Designing a minibinder against a glutathione peroxidase

The target was glutathione peroxidase from Pseudoalteromonas rubra.

Target sequence: MSAFYDLTIQDLTGEILPLSSYAGKVVMIVNVASECDYTPQYKQLQKTYDTFKDQGFEVLGVPCNQFWAQEPGDAAQIKSFCEKNYAITFKLTEKVDVNGENQCPLYHFLTNERSPKPGQIDWNFEKFIIDKTGQIVERFAPELDPSDKAIQDKIQAYLA

Starting binder sequence: FPYTEREVTSAFKTDAEYLRVLADFNGAFLARGRPSRDIARLYELVRAGEVSTPEAKRQMRIGLRHHLRRIRRIERAEAQ

Computed backbone of the complex, before any changes:
Amino acid sequence: MSAFYDLTIQDLTGEILPLSSYAGKVVMIVNVASECDYTPQYKQLQKTYDTFKDQGFEVLGVPCNQFWAQEPGDAAQIKSFCEKNYAITFKLTEKVDVNGENQCPLYHFLTNERSPKPGQIDWNFEKFIIDKTGQIVERFAPELDPSDKAIQDKIQAYLA
Amino acid sequence: FPYTEREVTSAFKTDAEYLRVLADFNGAFLARGRPSRDIARLYELVRAGEVSTPEAKRQMRIGLRHHLRRIRRIERAEAQ
Repeated sequence: MSAFYDLTIQDLTGEILPLSSYAGKVVMIVNVASECDYTPQYKQLQKTYDTFKDQGFEVLGVPCNQFWAQEPGDAAQIKSFCEKNYAITFKLTEKVDVNGENQCPLYHFLTNERSPKPGQIDWNFEKFIIDKTGQIVERFAPELDPSDKAIQDKIQAYLA
Repeated sequence: FPYTEREVTSAFKTDAEYLRVLADFNGAFLARGRPSRDIARLYELVRAGEVSTPEAKRQMRIGLRHHLRRIRRIERAEAQ
């Protein structure tokens, strides 16, 4: 059983989200921000979620203010922004640190030296895929849009 | 584009140097029809003196490295 399923995080509304709730699902985990050049990727994240959700695909958006302070809002402001501008229906977490001294446990799991995909987060909208058994199987650079065939093909493959 | 990763992460020291570098980043994106709000915002923060702590400067250098790699990807695509 993956250590991924031992983790918890709060969702954007403050409810506890045990990551074991993702057992048997493919999850894309993406650190997000509302004021970034890549913020329009929310559109394609939502489309990707809509395309694959009935096959057991989830998107977990992780708000983070560490890259040029591009997520300054509180939970209510982030929620309003995502709903109003992109009609987001996938899960968002509380705002967390993804790098540094106060890195949240989820991102420690994703990035530590023993991870299959180690190293600090480079920018907003870096993407990880967790497979149906809780293993880290992909890491995509911030600039790669979710609509890219390379990402779409990998999602399809892991869902099979 | 004339800057190296080493230059953007370690060689520049003053706000004036960073403002010139950021103007060059902005020009490179604009010339390709890809205006960057990221670069414009960072320019304004540096101009306002708001990139002054060691942590803020480290975050600036991380962002510059990222955007340099972005420009390099575009340049490689243009060369093909």

All structures and changes in binding were predicted by computer, and none was measured in the lab.

The first mutant carried Leu42Lys, in the binder's third helix, and was expected to be a much stronger binder. Lysine, like leucine, rested against target Trp68, as its long carbon chain allows. Nearby, binder Arg41 traded its salt bridge with target Glu35 for a hydrogen bond to that residue's backbone. These small shifts did not explain so large a gain, but the mutant became the running best.

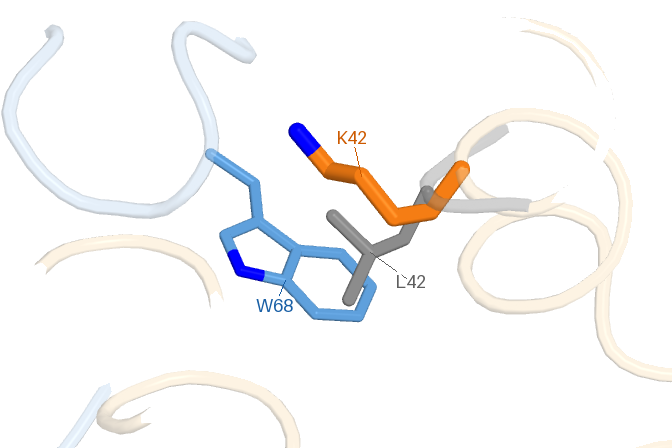
Leu42Lys beside target Trp68, with the old side chain in gray, the new one in orange and the target in blue. Here and below, any dashes link polar atoms that lie close in one sampled model; the text follows the consensus of the predictions, so the two can differ.

Gln59Arg/Ile62Leu/His67Gln, all in the fourth helix, was expected to reduce affinity. Position 59 lost its hydrogen bond to the backbone of target Gln66, position 62 left target Trp123, and Gln67 only grazed the target's Trp68 and Trp123, where histidine had packed. Any of these losses could have mattered.

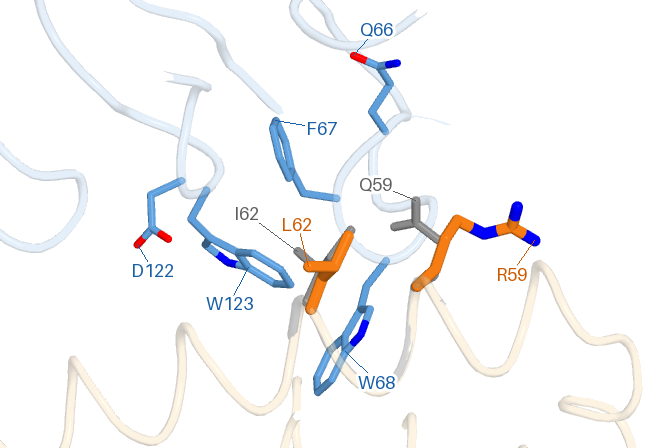
Gln59Arg and Ile62Leu with target Gln66, Trp68 and Trp123.

With Arg37Tyr/Asp38Leu/Arg65Lys, expected affinity fell sharply, and the binder could not be placed reliably. Its Asp38, in the third helix, had made hydrogen bonds to target Asp37 and Gln70. A leucine side chain can make none, a plausible cause, though it was not tested alone.

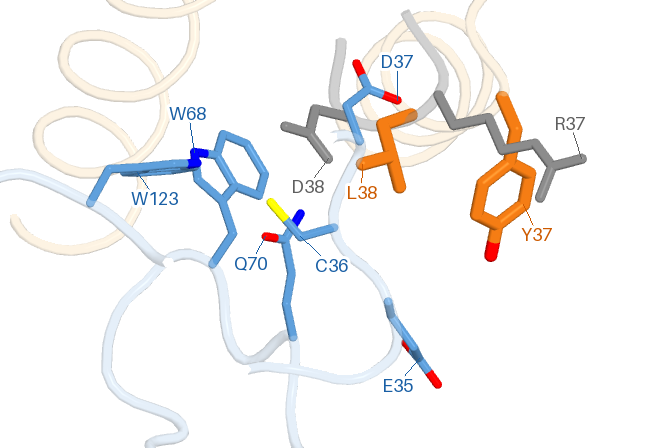
Asp38Leu and Arg37Tyr near target Glu35, Asp37 and Gln70.

Leu22Val/His67Tyr/Arg70Glu was expected to be a much weaker binder. Tyr67 kept both tryptophan contacts and added a hydrogen bond to target Asp37, while Val22, in the second helix, lost a faint contact with target Trp68. The likelier culprit was Glu70, which replaced a salt bridge to target Asp37 with a charge of the same sign as that residue.

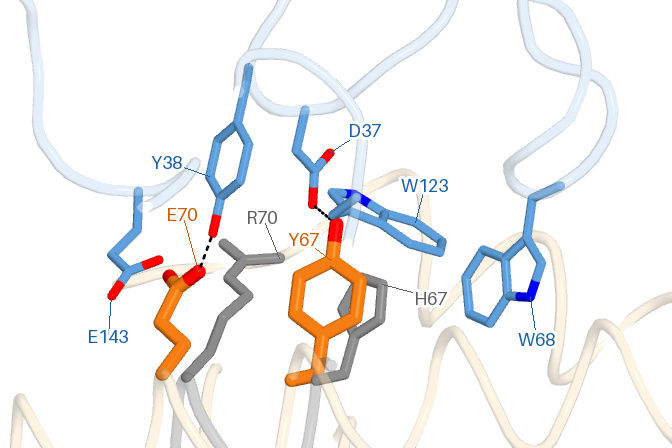
His67Tyr and Arg70Glu with target Asp37, Tyr38, Trp68 and Trp123.

Lys42Tyr/Gln59Ile/Gly63Ile was expected to reduce affinity greatly and gave no dependable binding geometry. Binder Gly63 had sat just within reach of target Trp68 and Trp123, so a branched side chain may have crowded them. Isoleucine at 59 also lacked glutamine's hydrogen-bonding amide.

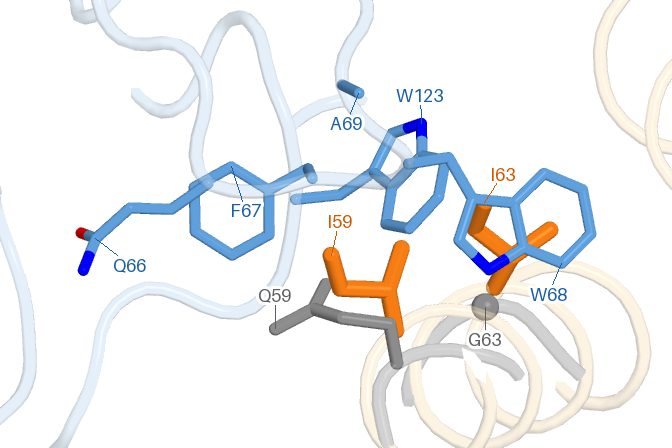
Gln59Ile and Gly63Ile, laid onto the earlier design's pose, near target Gln66, Trp68 and Trp123.

Next came Leu22Phe/Arg41Val/Ile62Val, expected to be a weaker binder. Phe22 reached target Trp68, but Val41 lost the hydrogen bond to the backbone of target Glu35, and the shorter Val62 only brushed target Trp123. The new aromatic contact apparently did not compensate.

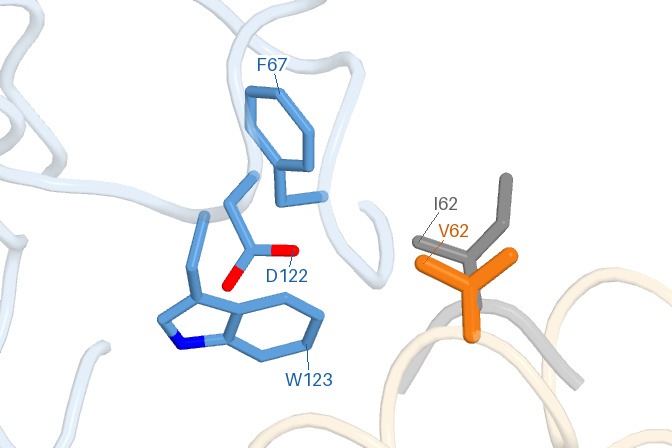
Ile62Val beside target Phe67, Asp122 and Trp123.

Lys42Met/Arg70Lys/Arg73Val lowered expected affinity. Met42 still lay against target Trp68, and Lys70 preserved the salt bridge to target Asp37. The clearest loss was in the fourth helix, where Val73 could not replace arginine's packing and charge pairing with target Glu143.

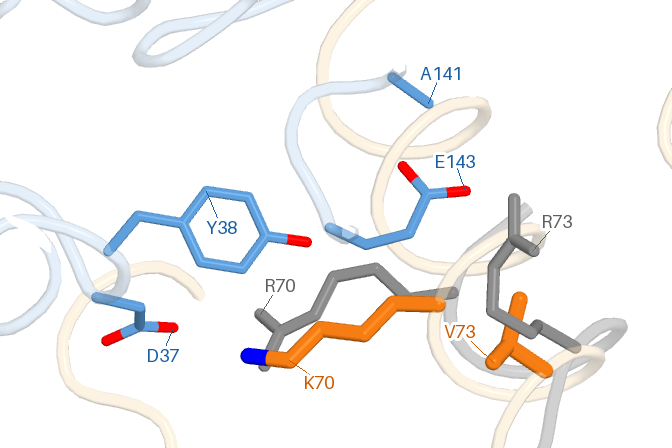
Arg70Lys and Arg73Val with target Asp37, Tyr38 and Glu143.

The Gln59Met/His66Leu/His67Lys mutant was expected to bind far more weakly, and its placement was uncertain. Binder His66 had hydrogen-bonded to target Tyr38 and nestled among that residue, Trp123 and Pro142, while binder His67 had met both tryptophans. Removing both rings probably disrupted a close fit.

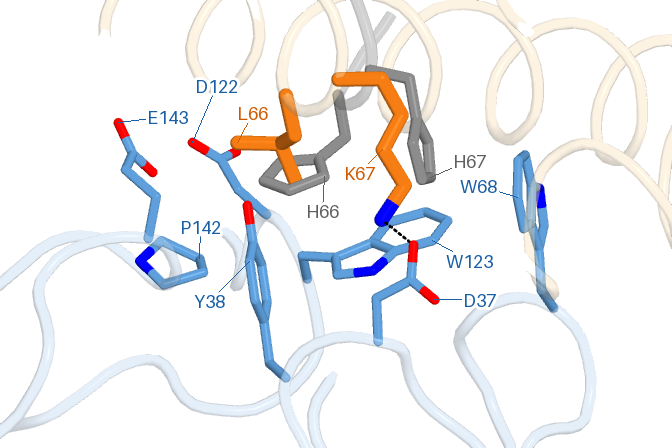
His66Leu and His67Lys among target Tyr38, Trp68, Trp123 and Pro142.

Gln59Arg on its own was expected to reduce affinity. The binder's backbone at 59 still bonded to target Trp68, but arginine did not reproduce glutamine's hydrogen bond to the backbone of target Gln66. That bond therefore seemed useful in this version of the binder.

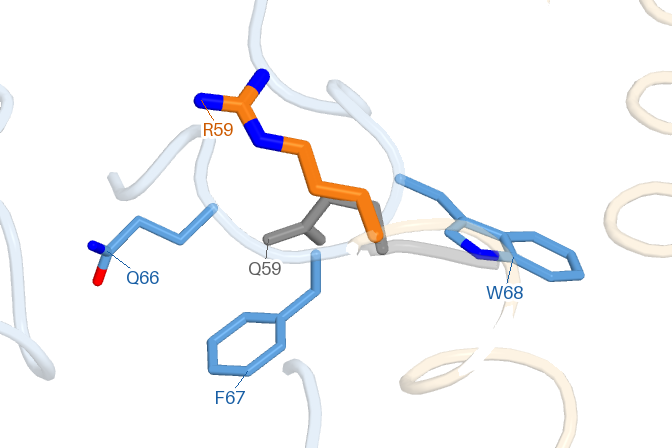
Gln59Arg with target Gln66, Phe67 and Trp68.

For Ile39Val/Gly63Phe/Leu64Phe, the expectation was a much weaker binder. Phe63 packed against target Trp123, but positions 39 and 64 lost touch with target Trp68. Other binder residues met that tryptophan instead, and its hydrogen bond with the backbone of binder Gln59 disappeared, suggesting that the added bulk had shifted the fit.

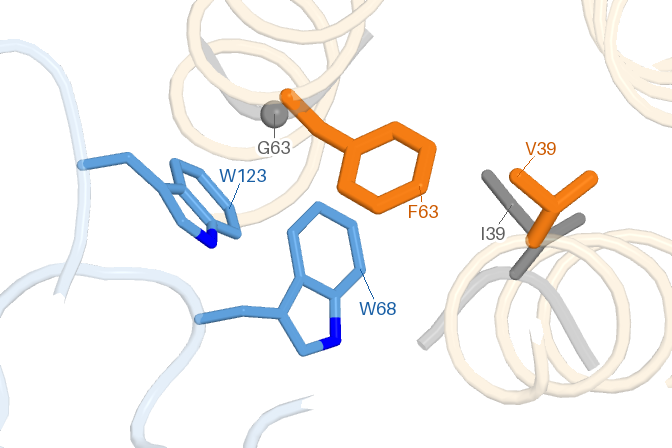
Gly63Phe and Ile39Val beside target Trp68 and Trp123.

Tyr18Ile/Leu22Ala/Gln59Arg was expected to weaken binding. Position 18 had no lasting target contact in either form, and Ala22 gave up a marginal one with target Trp68. Arg59 again lacked the bond to target Gln66, which may have been enough to account for the result.

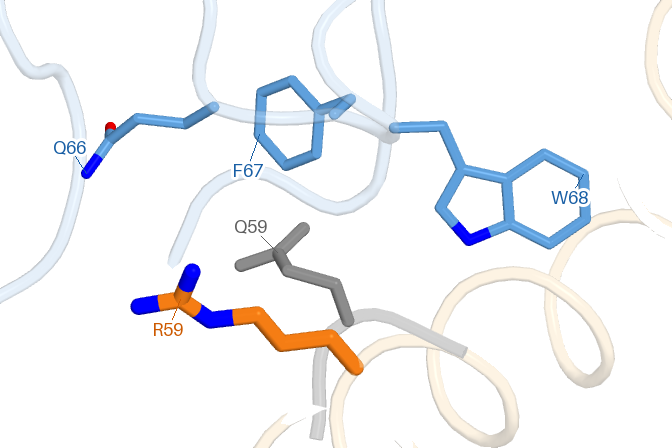
Gln59Arg near target Gln66, Phe67 and Trp68.

Lys42Ser/Leu64Phe/Arg73Glu was also expected to be a weaker binder. Ser42 maintained contact with target Trp68, whereas Phe64 did not. Reversing the charge at 73 removed the salt bridge to target Glu143, a second hint that this pairing helped.

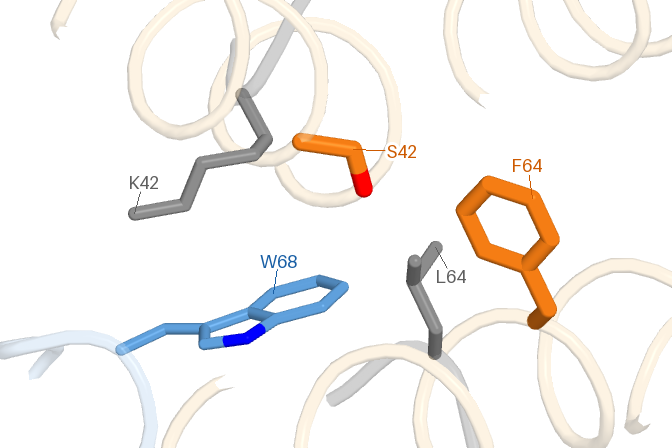
Lys42Ser and Leu64Phe around target Trp68.

Ser36Gln/Asp38Ser/Ile39Glu brought a large drop in expected affinity, with no trustworthy model of the complex. Binder Ser36, in the loop before the third helix, and Asp38 had both hydrogen-bonded to target Asp37, and binder Ile39 had leaned on target Trp68. The substitutions probably disturbed that polar network while putting a charge at a hydrophobic contact.

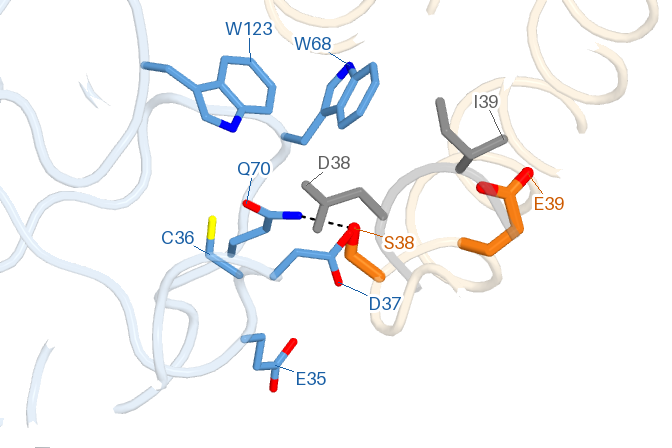
Asp38Ser and Ile39Glu with target Asp37, Trp68 and Gln70.

Arg41Lys/Gly63Pro/His67Tyr was expected to reduce affinity substantially. Pro63 and Tyr67 each contacted both target tryptophans, but Lys41 lost the bond to target Glu35, and binder Gln59 lost its bonds to target Gln66 and Trp68. Proline may have distorted the fourth helix.

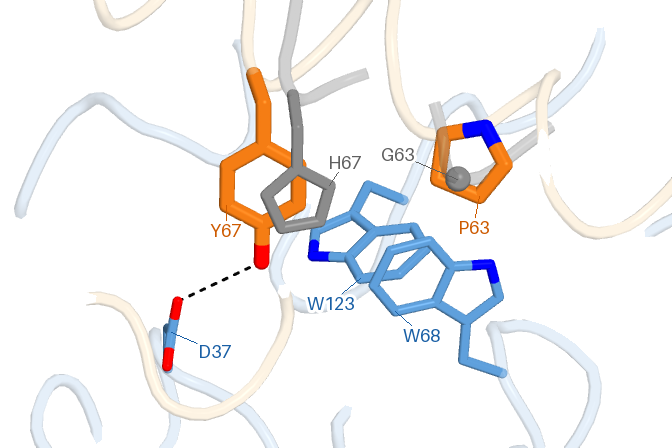
His67Tyr and Gly63Pro near target Asp37, Trp68 and Trp123.

Lys42Gly/Ile62Leu/His67Gln was expected to enhance affinity and became the running best, displacing the Leu42Lys mutant. Position 62 moved from target Trp123 to Phe67, Gln67 kept contact with target Trp68, and Gly42 only skimmed that ring. Binder Leu22 now packed against it, and binder Asp38 gained a hydrogen bond to target Trp123 while shedding some other contacts. Leu62 and Gln67 had fared worse alongside Arg59 and Lys42, so the benefit seemed to depend on context, perhaps on the room glycine left.

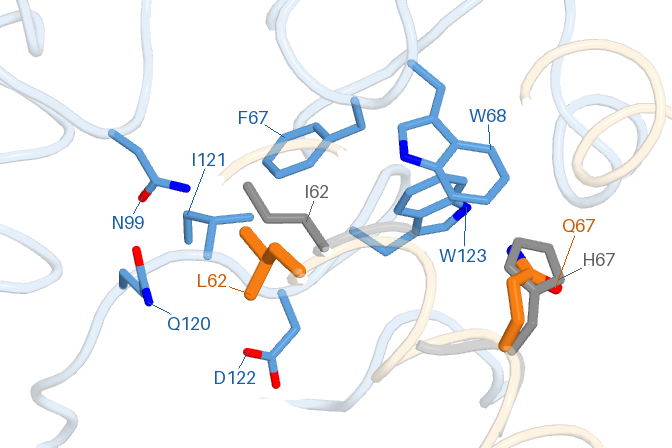
Ile62Leu and His67Gln with target Phe67, Trp68 and Trp123.

On this new background, Arg65Lys left expected affinity about the same and was not kept. Lysine lost arginine's salt bridge to target Asp122. That bridge appeared dispensable, possibly because binder Arg69 could pair with the same aspartate.

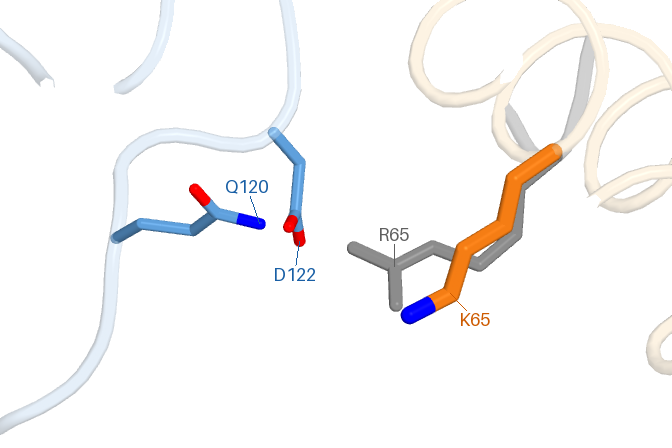
Arg65Lys beside target Gln120 and Asp122.

Ala28Phe/Tyr43Leu/Gln59Arg was expected to be a stronger binder and was carried forward. Positions 28 and 43, in the second and third helices, had no stable target contact before or after. Arg59 kept the backbone bond to target Trp68 and added packing against target Gln66. Glutamine's bond to that residue was already absent in the running best, so arginine may have had less to lose here, although indirect effects of the other two substitutions could not be excluded.

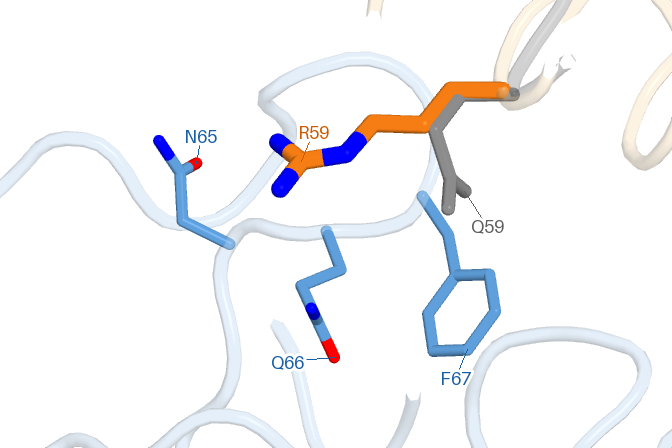
Gln59Arg with target Asn65, Gln66 and Phe67.

That mutant was the best overall. It differed from the start by Ala28Phe/Leu42Gly/Tyr43Leu/Gln59Arg/Ile62Leu/His67Gln and was expected to be a much stronger binder, with a confidently predicted interface.

Final binder sequence: FPYTEREVTSAFKTDAEYLRVLADFNGFFLARGRPSRDIARGLELVRAGEVSTPEAKRRMRLGLRHQLRRIRRIERAEAQ

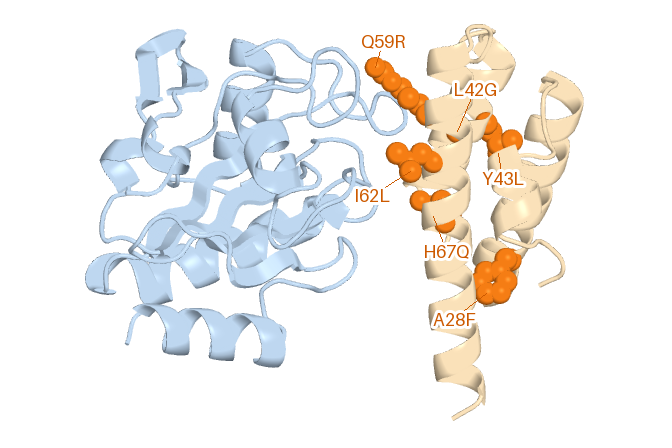
The final complex, with the target in pale blue, the binder in pale orange and the side chains that differ from the start as orange spheres.

The predictions favored a binder that surrounded the target's aromatic loop residues without crowding them. Binder Leu22, Arg41, Leu45, Met60, Leu64 and Gln67 enclosed target Trp68, mostly with aliphatic side chains, and the backbone at 59 hydrogen-bonded to it. Binder Leu62 covered target Phe67, while the polar ring of binder His66 fitted against target Tyr38, Trp123 and Pro142. At binder position 42, lysine was preferred to leucine, and glycine worked in combination. The choices at 59, 62 and 67 depended on the other substitutions present.

Around this core, the predictions favored small hydrogen-bonding residues, binder Ser36 and Asp38, at target Asp37, and positive side chains facing the target's acids: binder Arg70 with target Asp37, Arg73 with Glu143, and Arg69 with Asp122. They argued against bulk or proline in place of binder Gly63, replacing Asp38 or His66, and negative charges at 70 or 73, though each of these warnings came from mutants carrying several substitutions.